# Tuning a minibinder against flowering-promoting factor 1-like protein 3

The target was flowering-promoting factor 1-like protein 3 from Triticeae, or possibly one domain of it. Its site combined a helix bearing both hydrophobic and charged side chains with nearby loops and strands.

Target sequence: MSGSGSGSGVWVFKNGVMQLQPEQPAAGRKALLYVPTGERMTTLELLERRLGAHGWERYYENRDIVQLHRRDGGIDLISLPRDFTKFRSTHMYDVVLKNRDSFKVVDVPT

Starting minibinder, 77 residues: SKEIIRALYQRYKDLRDLAREQGMSLEEVGEVMQLQIAQRGPGVLDFSALSPEVQKEFETPEGIMRFFRKLYEELSQ

All structures and binding outcomes here were computed rather than measured. The binder met the target mainly through its first two helices. Each variant was built on the current lead, the best design so far, and its swaps were kept only if it ranked higher.

## 1. Q36M and Q39V

In binder helix 2, Gln36 and Gln39 both hydrogen-bonded to target Asp94 and Lys98, and Gln39 also rested against target Leu77. The predicted verdict on Q36M with Q39V was worse binding. The binder shifted, and Met36 and Val39 only grazed the target. Removing both amides probably left the target's charged pair short of polar partners.

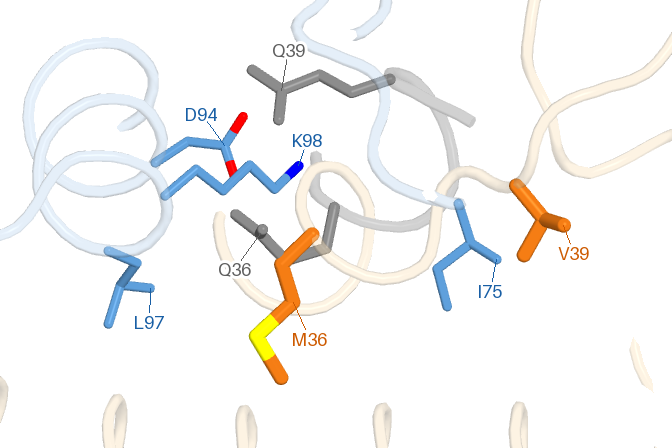
Q36M and Q39V near target Asp94 and Lys98, with old side chains gray, new ones orange and target residues blue. The close-ups each come from a single predicted structure, whose polar contacts are dashed; a bond that most other predictions lack is treated as absent in the text.

## 2. R11Q, L18Y and I37Y

In helix 1, binder Arg11 formed a salt bridge with target Asp76, and Leu18 touched target Tyr93 and Val96; Ile37 in helix 2 had no stable partner. If these swaps were introduced, binding was predicted to weaken greatly. Tyr18 kept hydrophobic contacts in a shifted pose, but Gln11 and Tyr37 held nothing steadily. Losing the link to target Asp76 may have contributed.

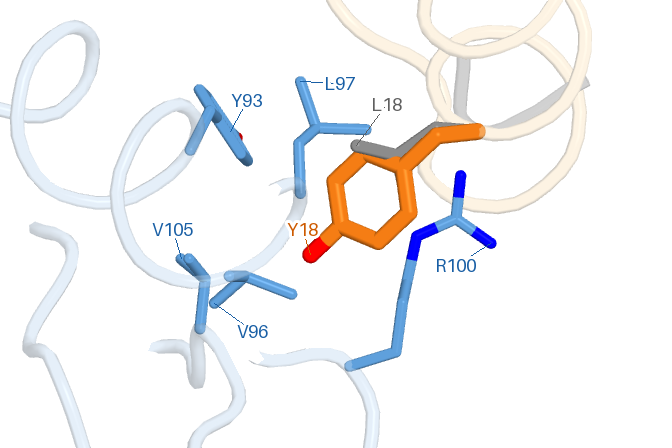
L18Y beside target Tyr93, Val96 and Leu97.

## 3. D14Y, M24F and E28Y

Binder Met24, in the loop between the helices, lay against target Tyr93. Binder Glu28 brushed the same ring, and Asp14 skimmed target Leu97 and Arg100. With three aromatic replacements, the binder was expected to bind much less tightly. No reliable pose emerged, so contacts could not explain the loss.

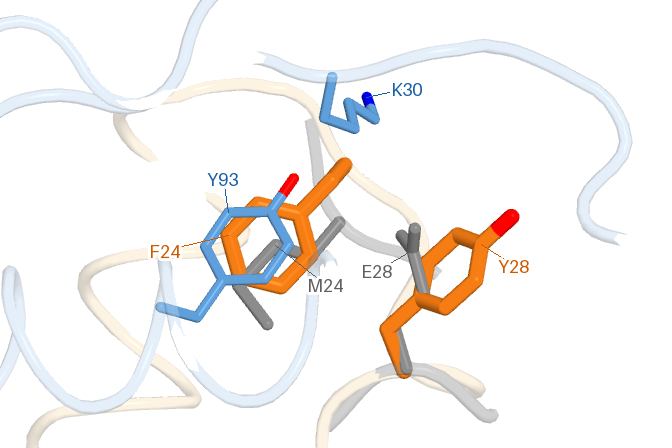
M24F and E28Y, laid onto the earlier pose, near target Lys30 and Tyr93.

## 4. M24V and F47I

Both swaps fell in binder loops, where Met24 touched target Tyr93 and Phe47 had no lasting target contact. This variant underperformed the current lead in the prediction. Val24 still reached the tyrosine, while binder Gln36 lost its hydrogen bond to target Lys98. The cost may therefore have been an indirect effect of either swap.

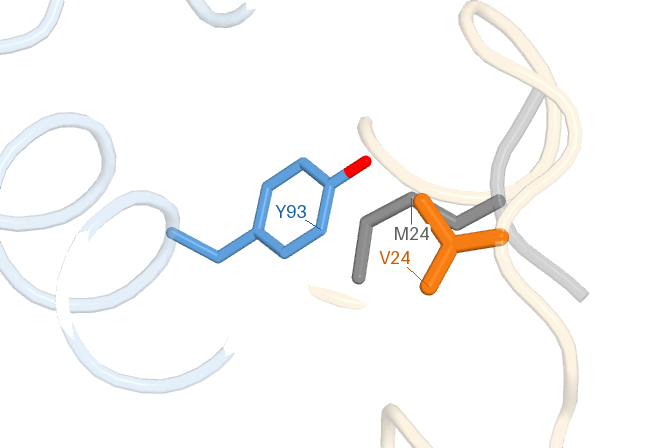
M24V beside target Tyr93.

## 5. E21L, E31N and L35Q

Binder Glu21 formed a salt bridge with target Arg100. In helix 2, Glu31 touched target Thr90, and Leu35 covered target Thr90, His91 and Asp94. These swaps seemed to hurt modelled binding badly. The binder moved, Leu21 found no partner, and Asn31 and Gln35 made only glancing contact. Losing a charge pair and hydrophobic packing together was the likely cause.

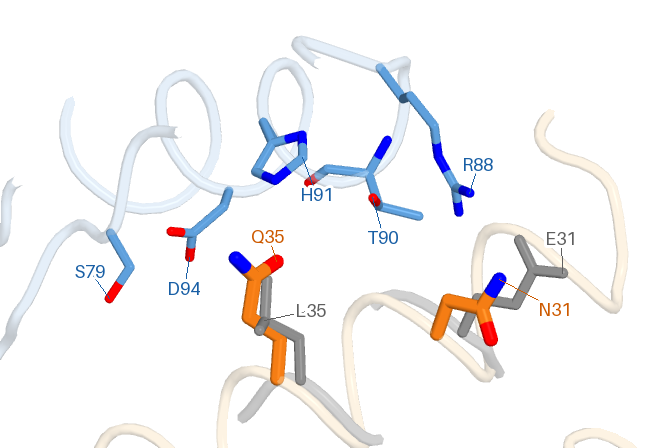
E31N and L35Q near target Thr90, His91 and Asp94.

## 6. A7Y, Q39E and R40L

Binder Ala7 had no steady contact, Gln39 hydrogen-bonded to target Asp94 and Lys98, and Arg40 grazed target Ile75. Should these swaps be made, recognition was predicted to improve, and the variant became the current lead.

Tyr7 reached from helix 1 to pack against target Ile75 and hydrogen-bond to Asp76. Binder Glu39 formed a salt bridge with target Lys98 and backbone-mediated hydrogen bonds with Gln67 and Ser79, while binder Leu40 remained peripheral. The new contacts plausibly outweighed repulsion between Glu39 and target Asp94, though no single swap could be credited.

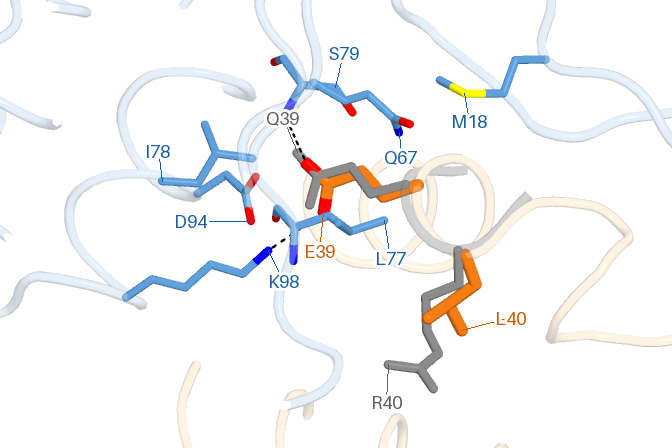
Q39E and R40L near target Gln67, Ser79, Asp94 and Lys98.

## 7. E39F and L40D

Binder Glu39 linked target Gln67, Ser79 and Lys98, whereas Leu40 scarcely met target Ile75. The computed call on E39F with L40D was worse binding. In a shifted pose, Phe39 lay against target Ser79, and Asp40 took over the salt bridge to target Lys98, close to Asp94. Relocating the charge apparently could not replace the glutamate's wider network.

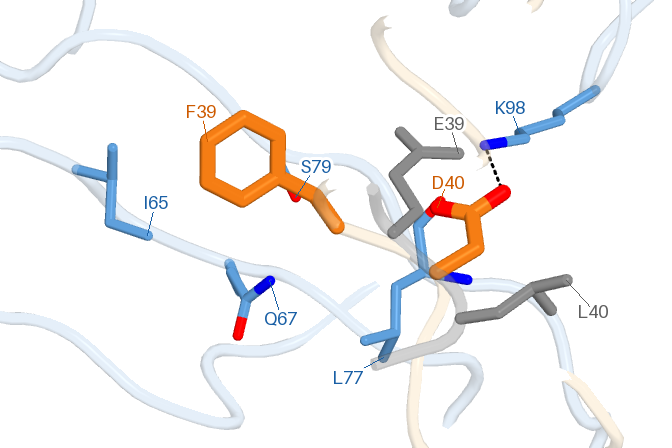
E39F and L40D near target Gln67, Ser79 and Lys98.

## 8. D17E and Q36V

Binder Asp17 in helix 1 lacked a stable partner, and Gln36 now hydrogen-bonded only to target Asp94. With D17E and Q36V, the binder was expected to bind more tightly, making this variant the current lead.

Glu17 just reached target Arg100, and Val36 lightly touched target Asp94, Leu97 and Lys98. Such faint contacts did not explain the gain well. The benefit may have come from a shift in pose, which let binder Tyr7 pack against target Asp76.

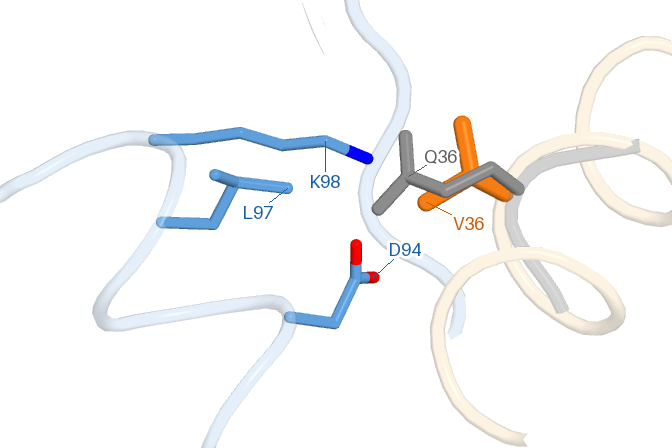
Q36V beside target Asp94, Leu97 and Lys98.

## 9. E3F, E21Y and M24Y

Binder Glu3 skimmed target Ile75, Glu21 paired with target Arg100, and Met24 touched target Tyr93. This set fell far short of the current lead in predicted binding. Phe3 and Tyr24 packed against their predecessors' partners, but the pose changed and Tyr21 held nothing. Aromatic packing apparently did not compensate for the lost salt bridge.

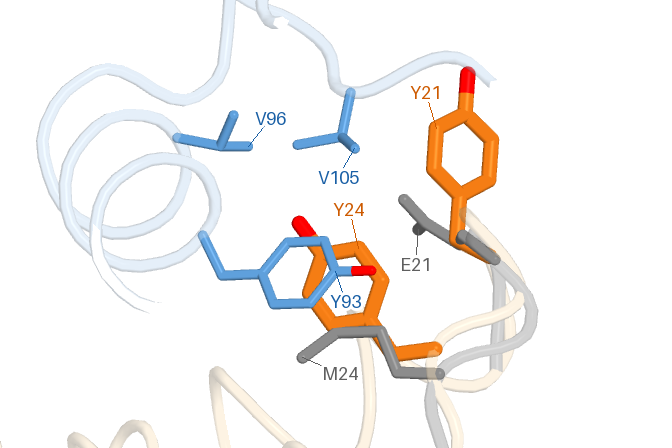
E21Y and M24Y near target Tyr93, Val96 and Val105.

## 10. E21D and V36R

Binder Glu21 bridged to target Arg100, and Val36 sat loosely by target Asp94, Leu97 and Lys98. The two swaps appeared very damaging to computed binding. The variant could not be placed with confidence, leaving the cause unknown, although a long, positive arginine might have been unwelcome beside target Lys98.

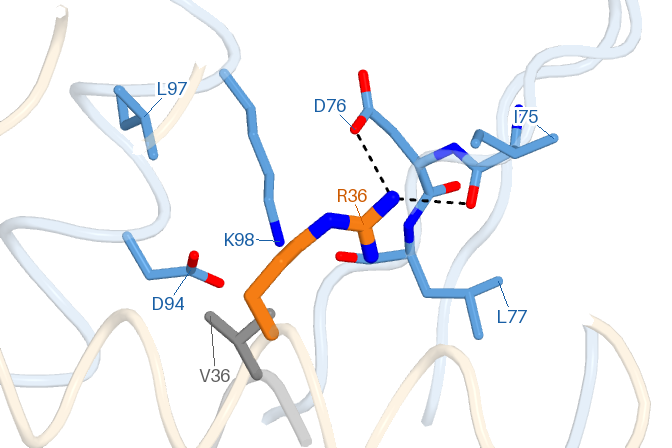
V36R near target Asp94, Leu97 and Lys98.

## 11. E28N and L35V

Binder Glu28 brushed target Lys30 and Tyr93, while Leu35 spanned target Thr90, His91 and Asp94. Were both swaps made, recognition was expected to deteriorate. Asn28 stayed marginal, and Val35 packed only against target Asp94. Valine, though hydrophobic, was probably too short to cover the same surface as leucine.

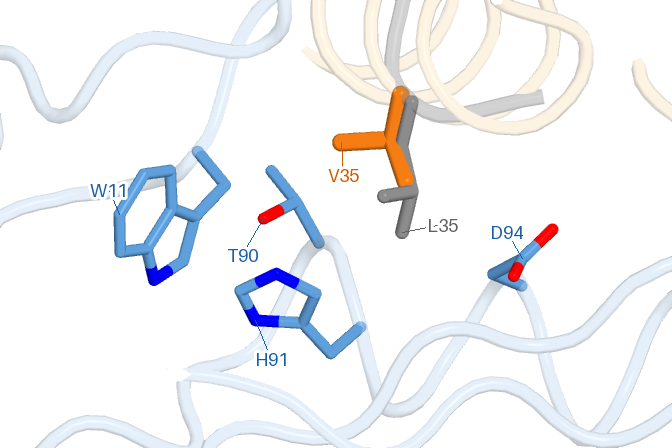
L35V beside target Thr90, His91 and Asp94.

## 12. D14F and M24Q

Binder Asp14 lay at the edge of target Leu97 and Arg100, and Met24 rested on target Tyr93. The prediction for this pair came out worse. Phe14 packed against target Val96, Leu97 and Arg100, and Gln24 kept the tyrosine contact. However, the binder shifted, its Leu18 left target Val96 and Arg100, and its Glu21 lost the salt bridge. The new ring may have displaced better interactions than it supplied.

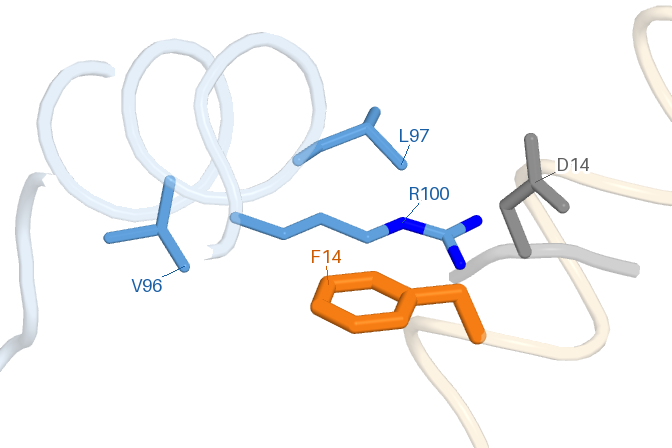
D14F beside target Val96, Leu97 and Arg100.

## 13. E21D, L35F and E39W

Binder Glu21 and Glu39 paired with target Arg100 and Lys98, respectively, and Leu35 lay on the target helix. If all three were swapped, binding was predicted to weaken. In an altered pose, Asp21 preserved its salt bridge and Phe35 retained the leucine's partners. Trp39 packed against target Ile65, Gln67 and Ser79 but made none of the glutamate's polar bonds, a plausible source of the decline.

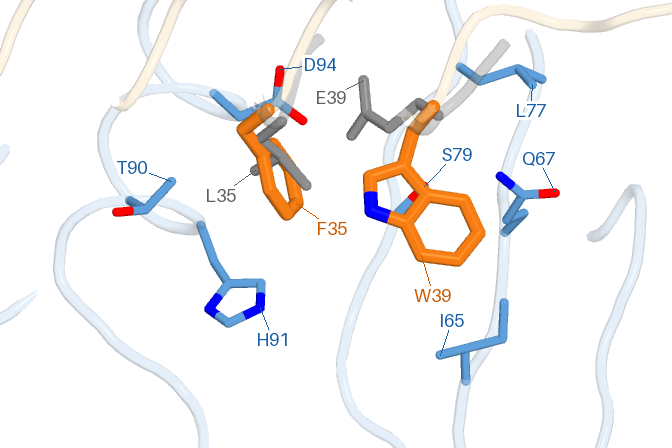
L35F and E39W near target Gln67, Ser79, His91 and Asp94.

## 14. E21A, L26I and L35N

Binder Glu21 engaged target Arg100, Leu26 in helix 2 had no regular partner, and Leu35 covered target Thr90, His91 and Asp94. With these swaps, the binder was expected to bind less tightly. Ile26 gained packing against target Trp11 and Met18, plus a backbone hydrogen bond to the tryptophan. That seemingly failed to offset the missing salt bridge at binder Ala21 and the faint contact of Asn35.

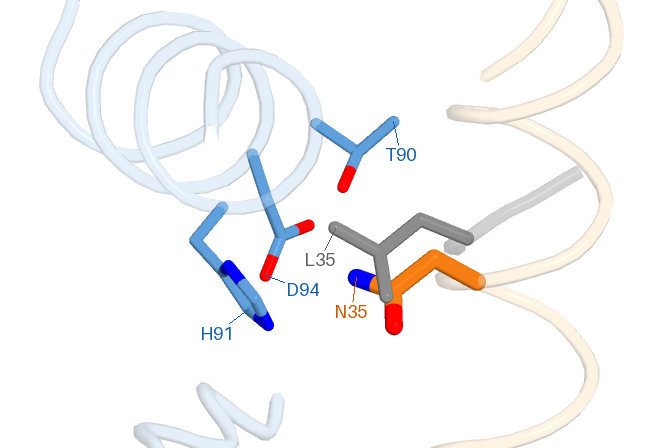
L35N beside target Thr90, His91 and Asp94.

## 15. L15W, M24V and E31Y

Binder Leu15 in helix 1 touched target Leu97, Met24 met target Tyr93, and Glu31 grazed target Thr90. In modelled binding, this set trailed the current lead by a wide margin. Trp15 and Val24 both contacted target Tyr93, while Tyr31 reached target Gln24. The larger rings may have forced the accompanying change of pose, but the contacts offered no clear explanation.

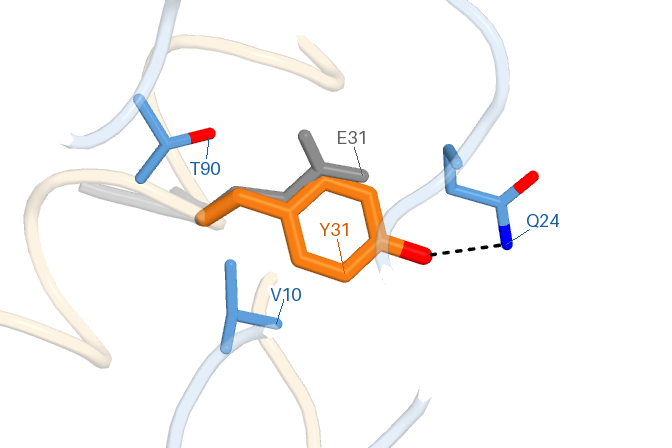
E31Y near target Val10, Gln24 and Thr90.

## 16. V36Y and E39M

Binder Val36 lightly touched the target helix, while Glu39 bonded to target Gln67, Ser79 and Lys98. These swaps seemed to hurt predicted binding severely. Tyr36 hydrogen-bonded to target Asp94, but Met39 merely rested on target Ser79. The binder moved, and its Tyr7 lost packing against target Ile75 and Asp76. Added bulk and lost charge in helix 2 may thus have unsettled helix 1.

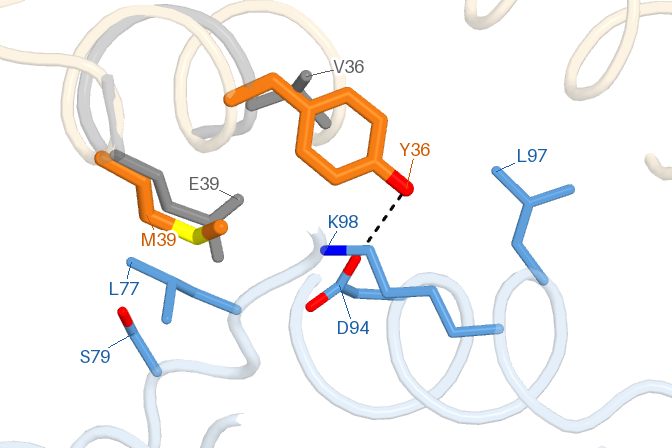
V36Y and E39M near target Ser79, Asp94 and Lys98.

## 17. Y7I and R11Y

Binder Tyr7 touched target Ile75 and hydrogen-bonded to Asp76, which also formed a salt bridge with binder Arg11. Should both be swapped, recognition was predicted to stay about the same, so the current lead was retained. Ile7 packed against target Ile75, and Tyr11 hydrogen-bonded to target Asp76. These substitutes, with new contacts to target Val12 and Phe13 in a shifted pose, perhaps balanced the losses.

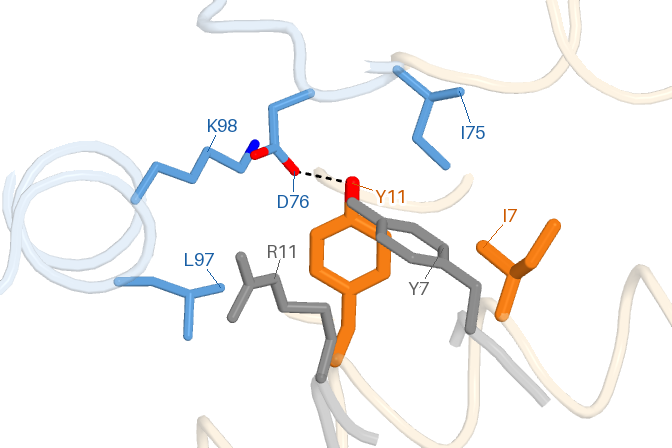
Y7I and R11Y near target Ile75, Asp76 and Leu97.

## 18. L35T, E39M and L40Y

Binder Leu35 lay across the target helix, Glu39 paired with target Lys98, and Leu40 skimmed target Ile75 and Leu77. The computed verdict on these swaps was far worse binding. The pose shifted, and Tyr40 hydrogen-bonded to the target backbone at Ile75 and Leu77. Yet Thr35 hardly reached target Thr90, and Met39 offered only packing, losses that probably outweighed the new bonds.

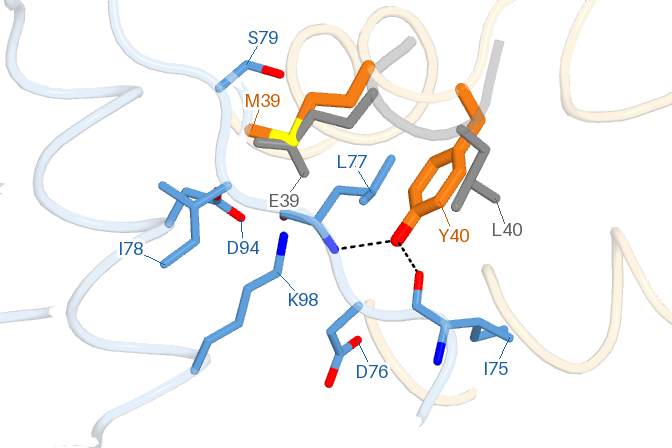
E39M and L40Y near target Ile75, Leu77, Ser79 and Asp94.

## The resulting design

The best design was variant 8, which carried A7Y, D17E, Q36V, Q39E and R40L. It ranked far above the start in predicted binding, and its interface was modelled with confidence.

Final sequence: SKEIIRYLYQRYKDLRELAREQGMSLEEVGEVMQLVIAELGPGVLDFSALSPEVQKEFETPEGIMRFFRKLYEELSQ

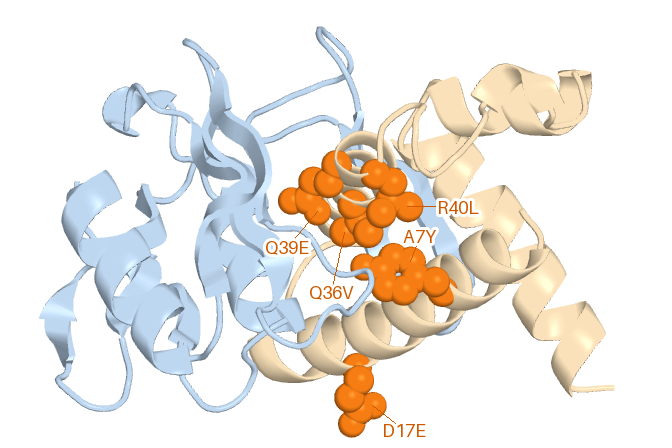
The final complex, with the target pale blue, the binder pale orange and side chains changed from the start as orange spheres.

Along binder helix 1, the predictions favored a hydrophobic middle flanked by polar anchors. Tyr7 and Arg11 held the target's Ile75 and Asp76, although isoleucine and tyrosine together served about equally well. Binder Leu15 and Leu18 covered the patch at target Val96 and Leu97, and binder Glu21 supplied an acid for target Arg100. Binder Gln22 and the loop residue Met24 rested on target Tyr93.

Along helix 2, they favored Val32 and Leu35 against the target helix, a compact valine at 36, and glutamate at 39 to connect target Lys98, Ser79 and Gln67. Because swaps always came in groups, these preferences remained inferences. The predictions disfavored variants that removed the acid at binder position 21 or 39, replaced Leu35 or Met24, or put a bulky side chain at 36, even when they gained contacts elsewhere.